An aspartate in a short loop between two strands is the most distinctive residue of this site on excinuclease ABC subunit C from Candidatus Giovannonibacteria. Nearby, isoleucines and glutamines line the strands, and a helix completes the surface offered to a nanobody binder. All structures and effects described here were computed, not measured.

The target sequence was MYFVYVLQSQKDGIIHIGSTGNVEKRLLAHNAGKVSYTKHKKPWQLIYREEVRDKHRAFSLERFYKTPQGQSILKKKIESKSQA

The starting nanobody was EVQLQASGGGFVQPGGSLRLSCAASGYISSSRVMGWFRQAPGKEREFVSAITGGSGATTYYADSVKGRFTISRDNSKNTVYLQMNSLRAEDTATYYCAPAFRFPGSTTFIPLNYWGQGTQVTVSS

Co-folded model of the target and the binder:
Amino acid sequence: MYFVYVLQSQKDGIIHIGSTGNVEKRLLAHNAGKVSYTKHKKPWQLIYREEVRDKHRAFSLERFYKTPQGQSILKKKIESKSQA
Amino acid sequence: EVQLQASGGGFVQPGGSLRLSCAASGYISSSRVMGWFRQAPGKEREFVSAITGGSGATTYYADSVKGRFTISRDNSKNTVYLQMNSLRAEDTATYYCAPAFRFPGSTTFIPLNYWGQGTQVTVSS
């Protein structure tokens, strides 16, 4: 079981999109400064996650969300998720 | 679960001023990025302003409000404010506050889904 996740930098509000088998462990690594491309904008907050059935599909979805078309779809998913 | 309540709207003449407040109904970290958004009837929601958390907060403004509106926050009261000066008819809208994020390469913020009720601002002679 894999996830696509979105973190938000509390420093400047920018998001990071990634994929992982363990969101909680991955978030801790980002906030501990263990990930070079995100360490300068820590702390990070998880704002969205989506379950995907396997690693390959998670990676493909992550790449899609980084495209302009994918960003439009991701925006709508984030806006609707916590309505409940 | 967090809901945000915007308040402070009203009727004002062009050139007038209003100060909006945004209070959280649940737990919100003082480090959250917060934003103001507005929606006029029949129009899509638009970004107004955002403020980052922590010490040395950075502020962002839509071009249409730069120099007229000022966003601020008081973390001891868990409250975000929008001071609106030199109001114009086109500022008429329902104003909402929400936690906000941005995509890389953009200074336009997008709300997270924690709207609550908005507050009406009407600028009319």

Numbering is sequential along each chain and follows no antibody scheme. In the starting model, the binder's CDR3 made most of the contacts. Its Arg102 formed a salt bridge with that aspartate, Asp12, and backbone hydrogen bonds with the target's Gly13 and Ile15. Every mutation below was made in the binder.

In the first step, tryptophan in place of Phe103 brought a predicted improvement in binding. The phenylalanine had rested against the target's Ile15, Gln71 and Lys75; the larger indole traded Ile15 for Leu74, while the binder's Pro104 took up Ile15. Fuller coverage of the helix probably explained the gain, and the tryptophan was kept.

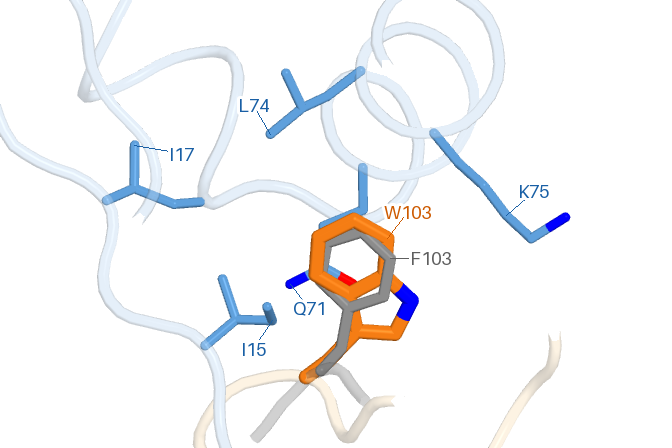
Tryptophan in place of Phe103 near Ile15, Gln71, Leu74 and Lys75, with the old side chain gray, the new one orange and target residues blue. These views use one predicted model apiece and draw its polar contacts as dashes; the discussion ignores those that don't recur across predictions.

Our calculations indicated that threonine in place of Ser31, aspartate in place of Thr58 and leucine in place of Tyr114 together favored complex formation. In CDR1, position 31 retained its hydrogen bond to the target's Gln45, and in CDR2, position 58 still only grazed Lys11. Leu114 lay against the target's Ser82 without the tyrosine's hydrogen bond or Glu79 contact, and the backbone of the binder's Gly53 gained a bond to Gln10. Credit could not be apportioned, and all three were carried forward.

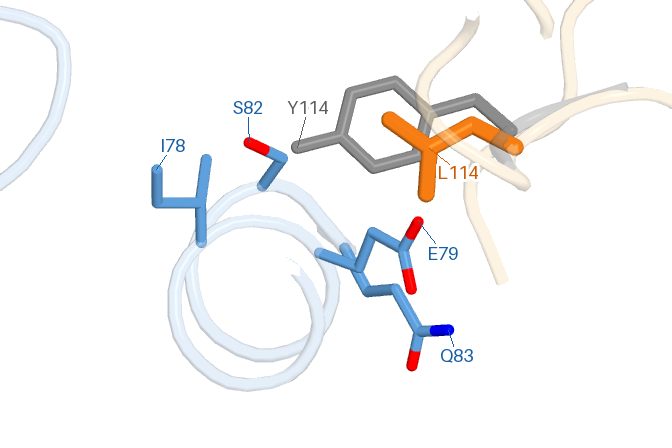
Leucine in place of Tyr114, with the target's Ile78, Glu79, Ser82 and Gln83.

With histidine in place of Thr52, the design was predicted to bind far less well than the best design so far. Both side chains touched the target's Gln10 and hydrogen-bonded to its backbone, but the binder's Gly53 lost Gln10 and its Tyr60 lost Asp12. The bulkier ring may have displaced its neighbors from the target loop.

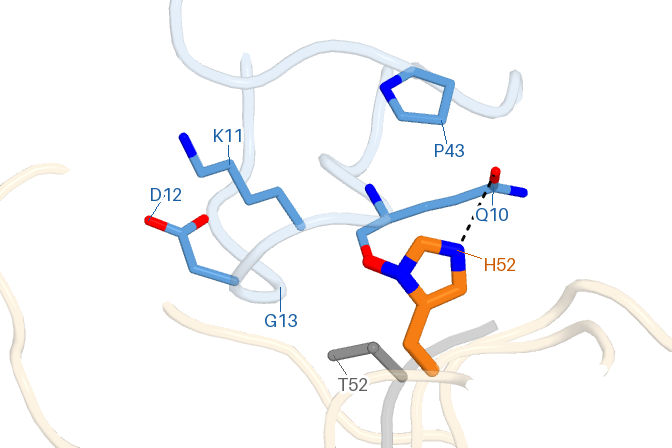
Histidine in place of Thr52, beside the target's Gln10, Lys11 and Asp12.

When tyrosine in place of Trp103, glutamate in place of Pro104 and aspartate in place of Asn113 were introduced, predicted binding was impaired. Tyr103 gave up the target's Leu74 and Lys75, and Glu104 left Ile15 to hydrogen-bond with Tyr37. Asp113 formed a salt bridge with the target's Lys75 but sat near the like charge of Glu79. The new polar contacts seemingly did not repay the lost packing.

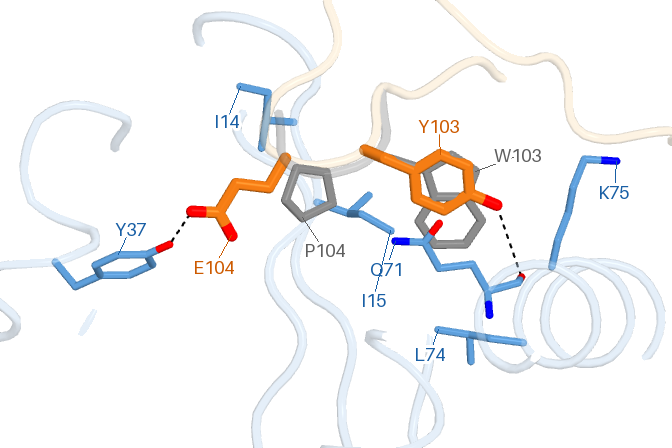
Tyrosine in place of Trp103 and glutamate in place of Pro104, with the target's Ile15, Tyr37, Gln71, Leu74 and Lys75.

The calculations indicated that proline in place of Ala100 strongly disfavored the complex. The backbone hydrogen bond to the target's Gln8 survived, but the binder's Ser29, Arg32 and Val33 lost Gln45, Ile47 and Gln8, respectively. Proline's constrained backbone may have altered how CDR3 sat against CDR1.

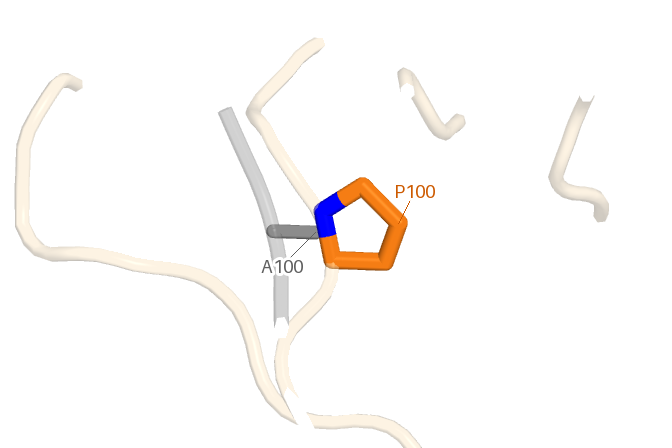
Proline in place of Ala100, with no target residue close enough to be drawn.

With arginine in place of Ser55, phenylalanine in place of Trp103 and tyrosine in place of Leu114, the nanobody likely fell far below the best design so far. Position 55 had no stable contact in either form. Phe103 lost the target's Leu74, and Tyr114 no longer held Ser82. The reversal at 103 agreed with the first step, although its share of the loss was not isolated.

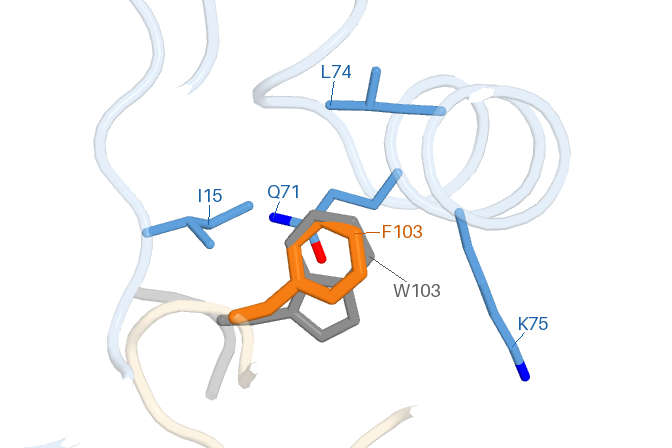
Phenylalanine in place of Trp103, with the target's Ile15, Gln71, Leu74 and Lys75.

Introducing tryptophan in place of Phe109 improved predicted binding. The phenylalanine had only brushed the target's Asp12 and Gly13, whereas the indole settled against both; the binder's Tyr27 also reached Ala84. Glycine leaves the backbone exposed, which plausibly suited a broad, flat ring. This variant became the best design so far.

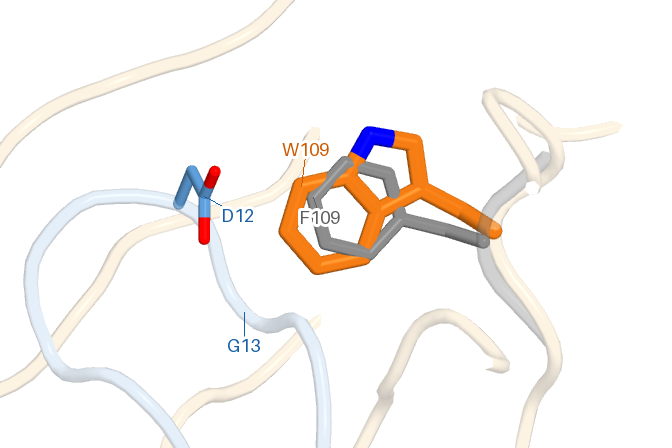
Tryptophan in place of Phe109, beside the target's Asp12 and Gly13.

Threonine in place of Asp58, leucine in place of Trp103 and tyrosine in place of Leu114 were calculated to disfavor association heavily. Position 58 remained peripheral. Leu103 kept the target's Ile15 but lost Gln71, and Tyr114 merely skimmed Ser82, where leucine in the current model had met Glu79, Ser82 and Gln83. Contact thus thinned at both ends of the helical patch, a likely cause of the decline.

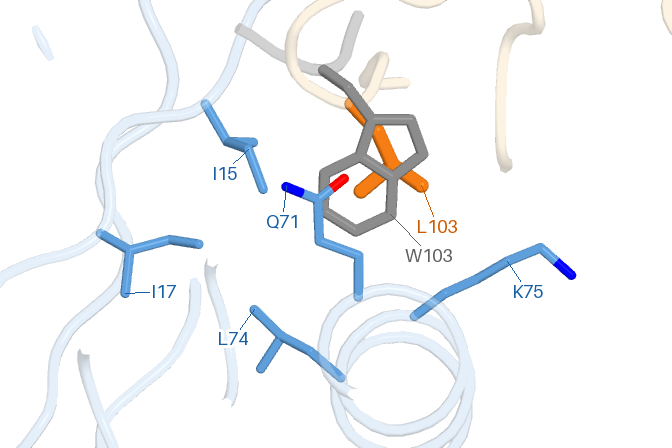
Leucine in place of Trp103, with the target's Ile15, Gln71, Leu74 and Lys75.

With asparagine in place of Thr31, predicted binding stood about level with the best design so far. Threonine had hydrogen-bonded to the target's Gln45 through side chain and backbone, while asparagine made only glancing contact with Gln10 and Gln45. Those bonds apparently contributed little, though threonine was retained.

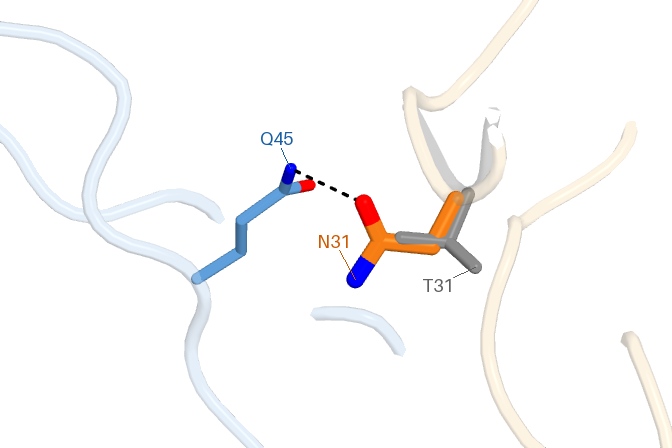
Asparagine in place of Thr31, near the target's Gln45.

When isoleucine was introduced in place of Ala100, the prediction for binding was essentially unchanged. Both residues engaged the target's Gln8 through the backbone alone. Bulk was therefore tolerated, suggesting that proline had suffered for its geometry rather than its size. Alanine stayed.

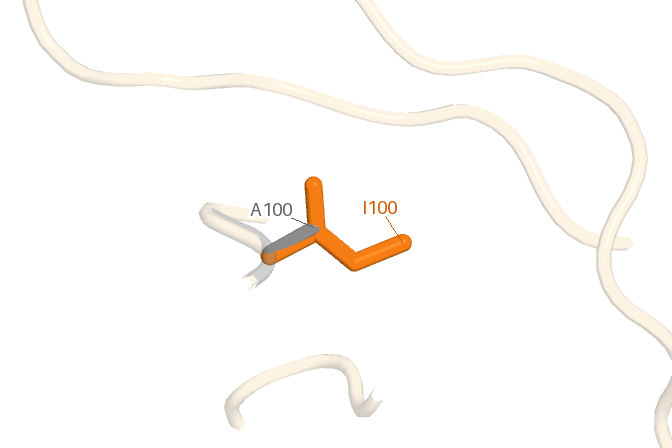
Isoleucine in place of Ala100, with no target residue near enough to be shown.

Our calculations indicated that glutamate in place of Ser29, lysine in place of Arg32 and proline in place of Val33 greatly disfavored the complex. Position 29 stayed at the fringe of the target's Gln45, Lys32 exchanged Ile47 for a hydrogen bond to Gln45, and Pro33 touched Gln10 as well as Gln8. The binder's Tyr27, Thr31 and Thr52 lost interactions while CDR3 gained some, so the contacts offered no single explanation.

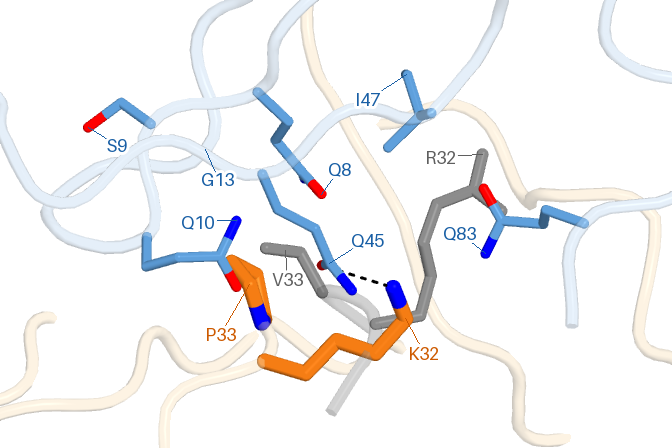
Lysine in place of Arg32 and proline in place of Val33, with the target's Gln8, Gln10, Gln45 and Ile47.

With phenylalanine in place of Tyr27, asparagine in place of Thr52 and histidine in place of Arg102, the design was expected to bind far worse. The original residues had engaged the target's Ala84, Gln10 and Asp12, respectively, but the variant could not be placed reliably on the target. Removal of the salt bridge was one possible cause.

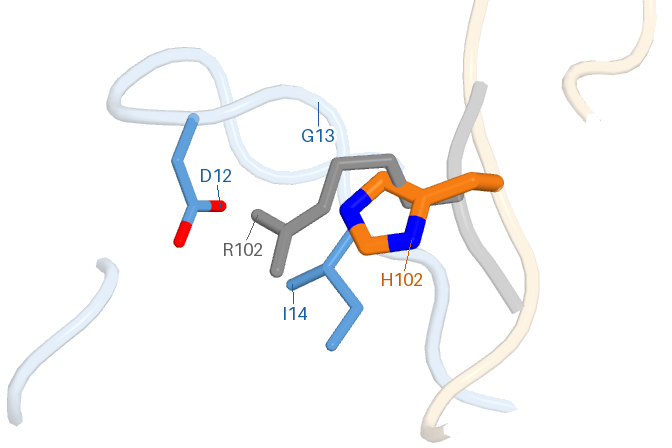
Histidine in place of Arg102, with the target's Asp12, Gly13 and Ile14.

Tyrosine in place of Arg102, introduced alone, severely impaired predicted binding. The backbone bonds to the target's Gly13 and Ile15 persisted, but the salt bridge and the hydrogen bond to the Asp12 backbone disappeared. Main-chain pairing seemed insufficient without a long, positively charged side chain to meet the aspartate.

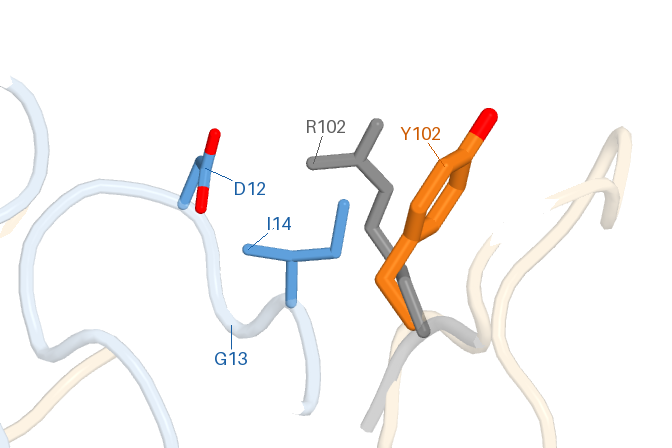
Tyrosine in place of Arg102, with the target's Asp12, Gly13 and Ile14.

The calculations showed threonine in place of Leu114 to be strongly unfavorable to complex formation. Leucine had covered the target's Glu79, Ser82 and Gln83, whereas the shorter, more polar threonine scarcely reached Ser82, and contacts in the binder's CDR1 and CDR2 rearranged. Together with the tyrosine variants, this suggested a preference for a medium-sized aliphatic side chain.

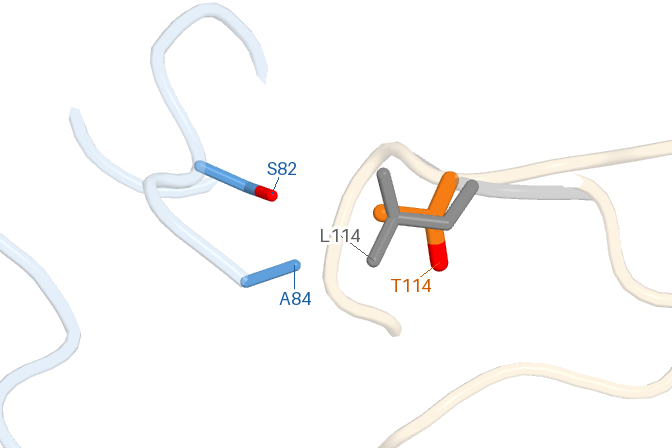
Threonine in place of Leu114 near the target's Ser82 and Ala84, with the old binder laid onto the new pose.

With arginine in place of Tyr27, the nanobody likely bound about as well as the best design so far. Arginine kept the contact with the target's terminal Ala84, hydrogen-bonded to its backbone and also touched Gln83. Extra contacts at this probably flexible chain end seemed to be worth little, and tyrosine remained.

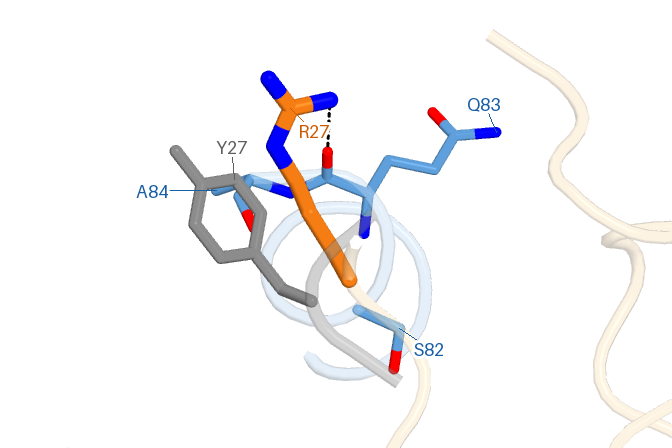
Arginine in place of Tyr27, with the target's Ser82, Gln83 and Ala84.

When aspartate was introduced in place of Trp103, predicted binding dropped sharply. The indole had lain against the target's Ile15 and Gln71, but aspartate hardly reached these or Ile14, and the binder's Phe101 lost Lys75. A short, charged group was presumably a poor cover for this largely nonpolar patch.

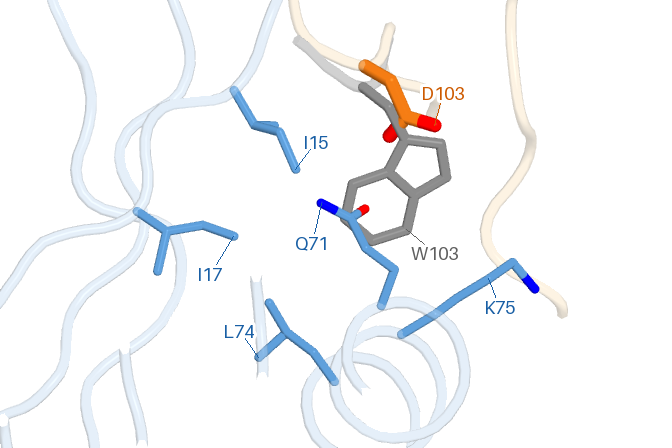
Aspartate in place of Trp103, with the target's Ile15, Gln71, Leu74 and Lys75.

Our calculations indicated that histidine in place of Trp103 was roughly neutral toward complex formation. It held the target's Gln71 but not Ile15, while the binder's Arg102 and Pro104 made contact with Ile14. Size alone therefore could not account for the preferences at 103; a ring bearing an NH group may have mattered, although no hydrogen bond supported this idea. Tryptophan was retained.

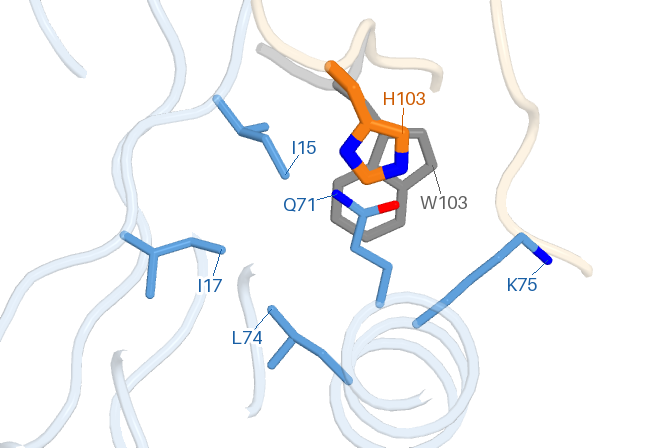
Histidine in place of Trp103, with the target's Ile15, Gln71, Leu74 and Lys75.

With phenylalanine in place of Tyr27, glutamate in place of Arg102 and alanine in place of Pro111, predicted binding fell far below that of the best design so far. The replaced residues had met the target's Ala84, Asp12 and Lys75, and no trustworthy complex emerged for the variant. Repulsion between the new glutamate and Asp12 was plausible, but was not isolated.

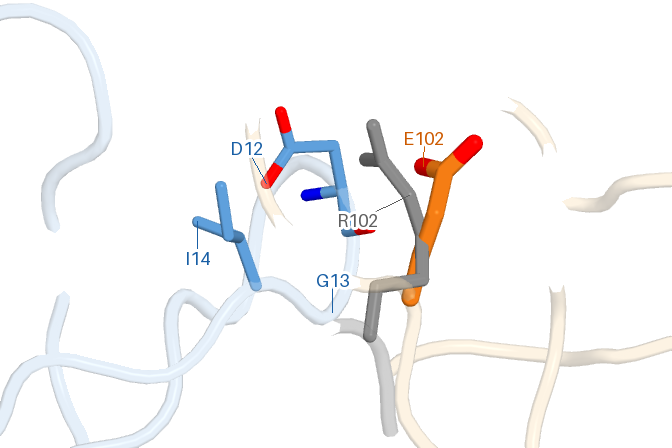
Glutamate in place of Arg102 near the target's Asp12, Gly13 and Ile14, with the variant laid onto the earlier design's pose.

The best design overall carried Thr31, Asp58, Trp103, Trp109 and Leu114. Its interface was modelled with confidence, and it was predicted to bind far better than the starting nanobody.

Its sequence was EVQLQASGGGFVQPGGSLRLSCAASGYISSTRVMGWFRQAPGKEREFVSAITGGSGADTYYADSVKGRFTISRDNSKNTVYLQMNSLRAEDTATYYCAPAFRWPGSTTWIPLNLWGQGTQVTVSS

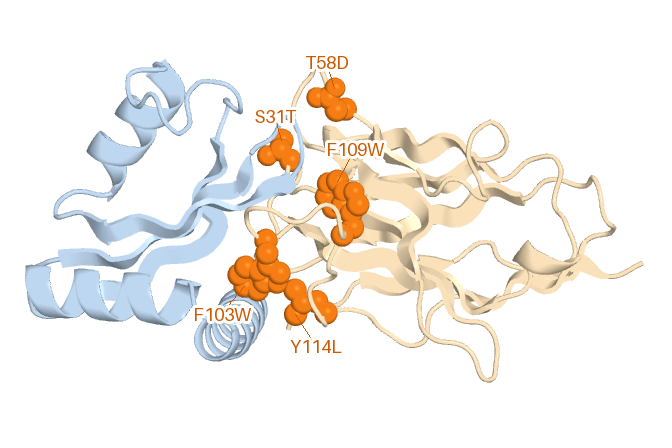
The whole final complex, with the target pale blue, the binder pale orange and the side chains that differ from the start as orange spheres.

Overall, the predictions favored a binder whose CDR3 bridged the target's Asp12 loop and its helix. They favored arginine at 102 to pair with Asp12, tryptophan at 109 over Asp12 and Gly13, tryptophan or histidine at 103 against Gln71, and leucine at 114 along Glu79, Ser82 and Gln83, supported by a compact threonine at 52 beside Gln10. Binder positions 27, 31 and 100 each tolerated a substitution without gain. The predictions argued against replacing Arg102, and against histidine at 52, proline at 100, aspartate at 103 and threonine at 114.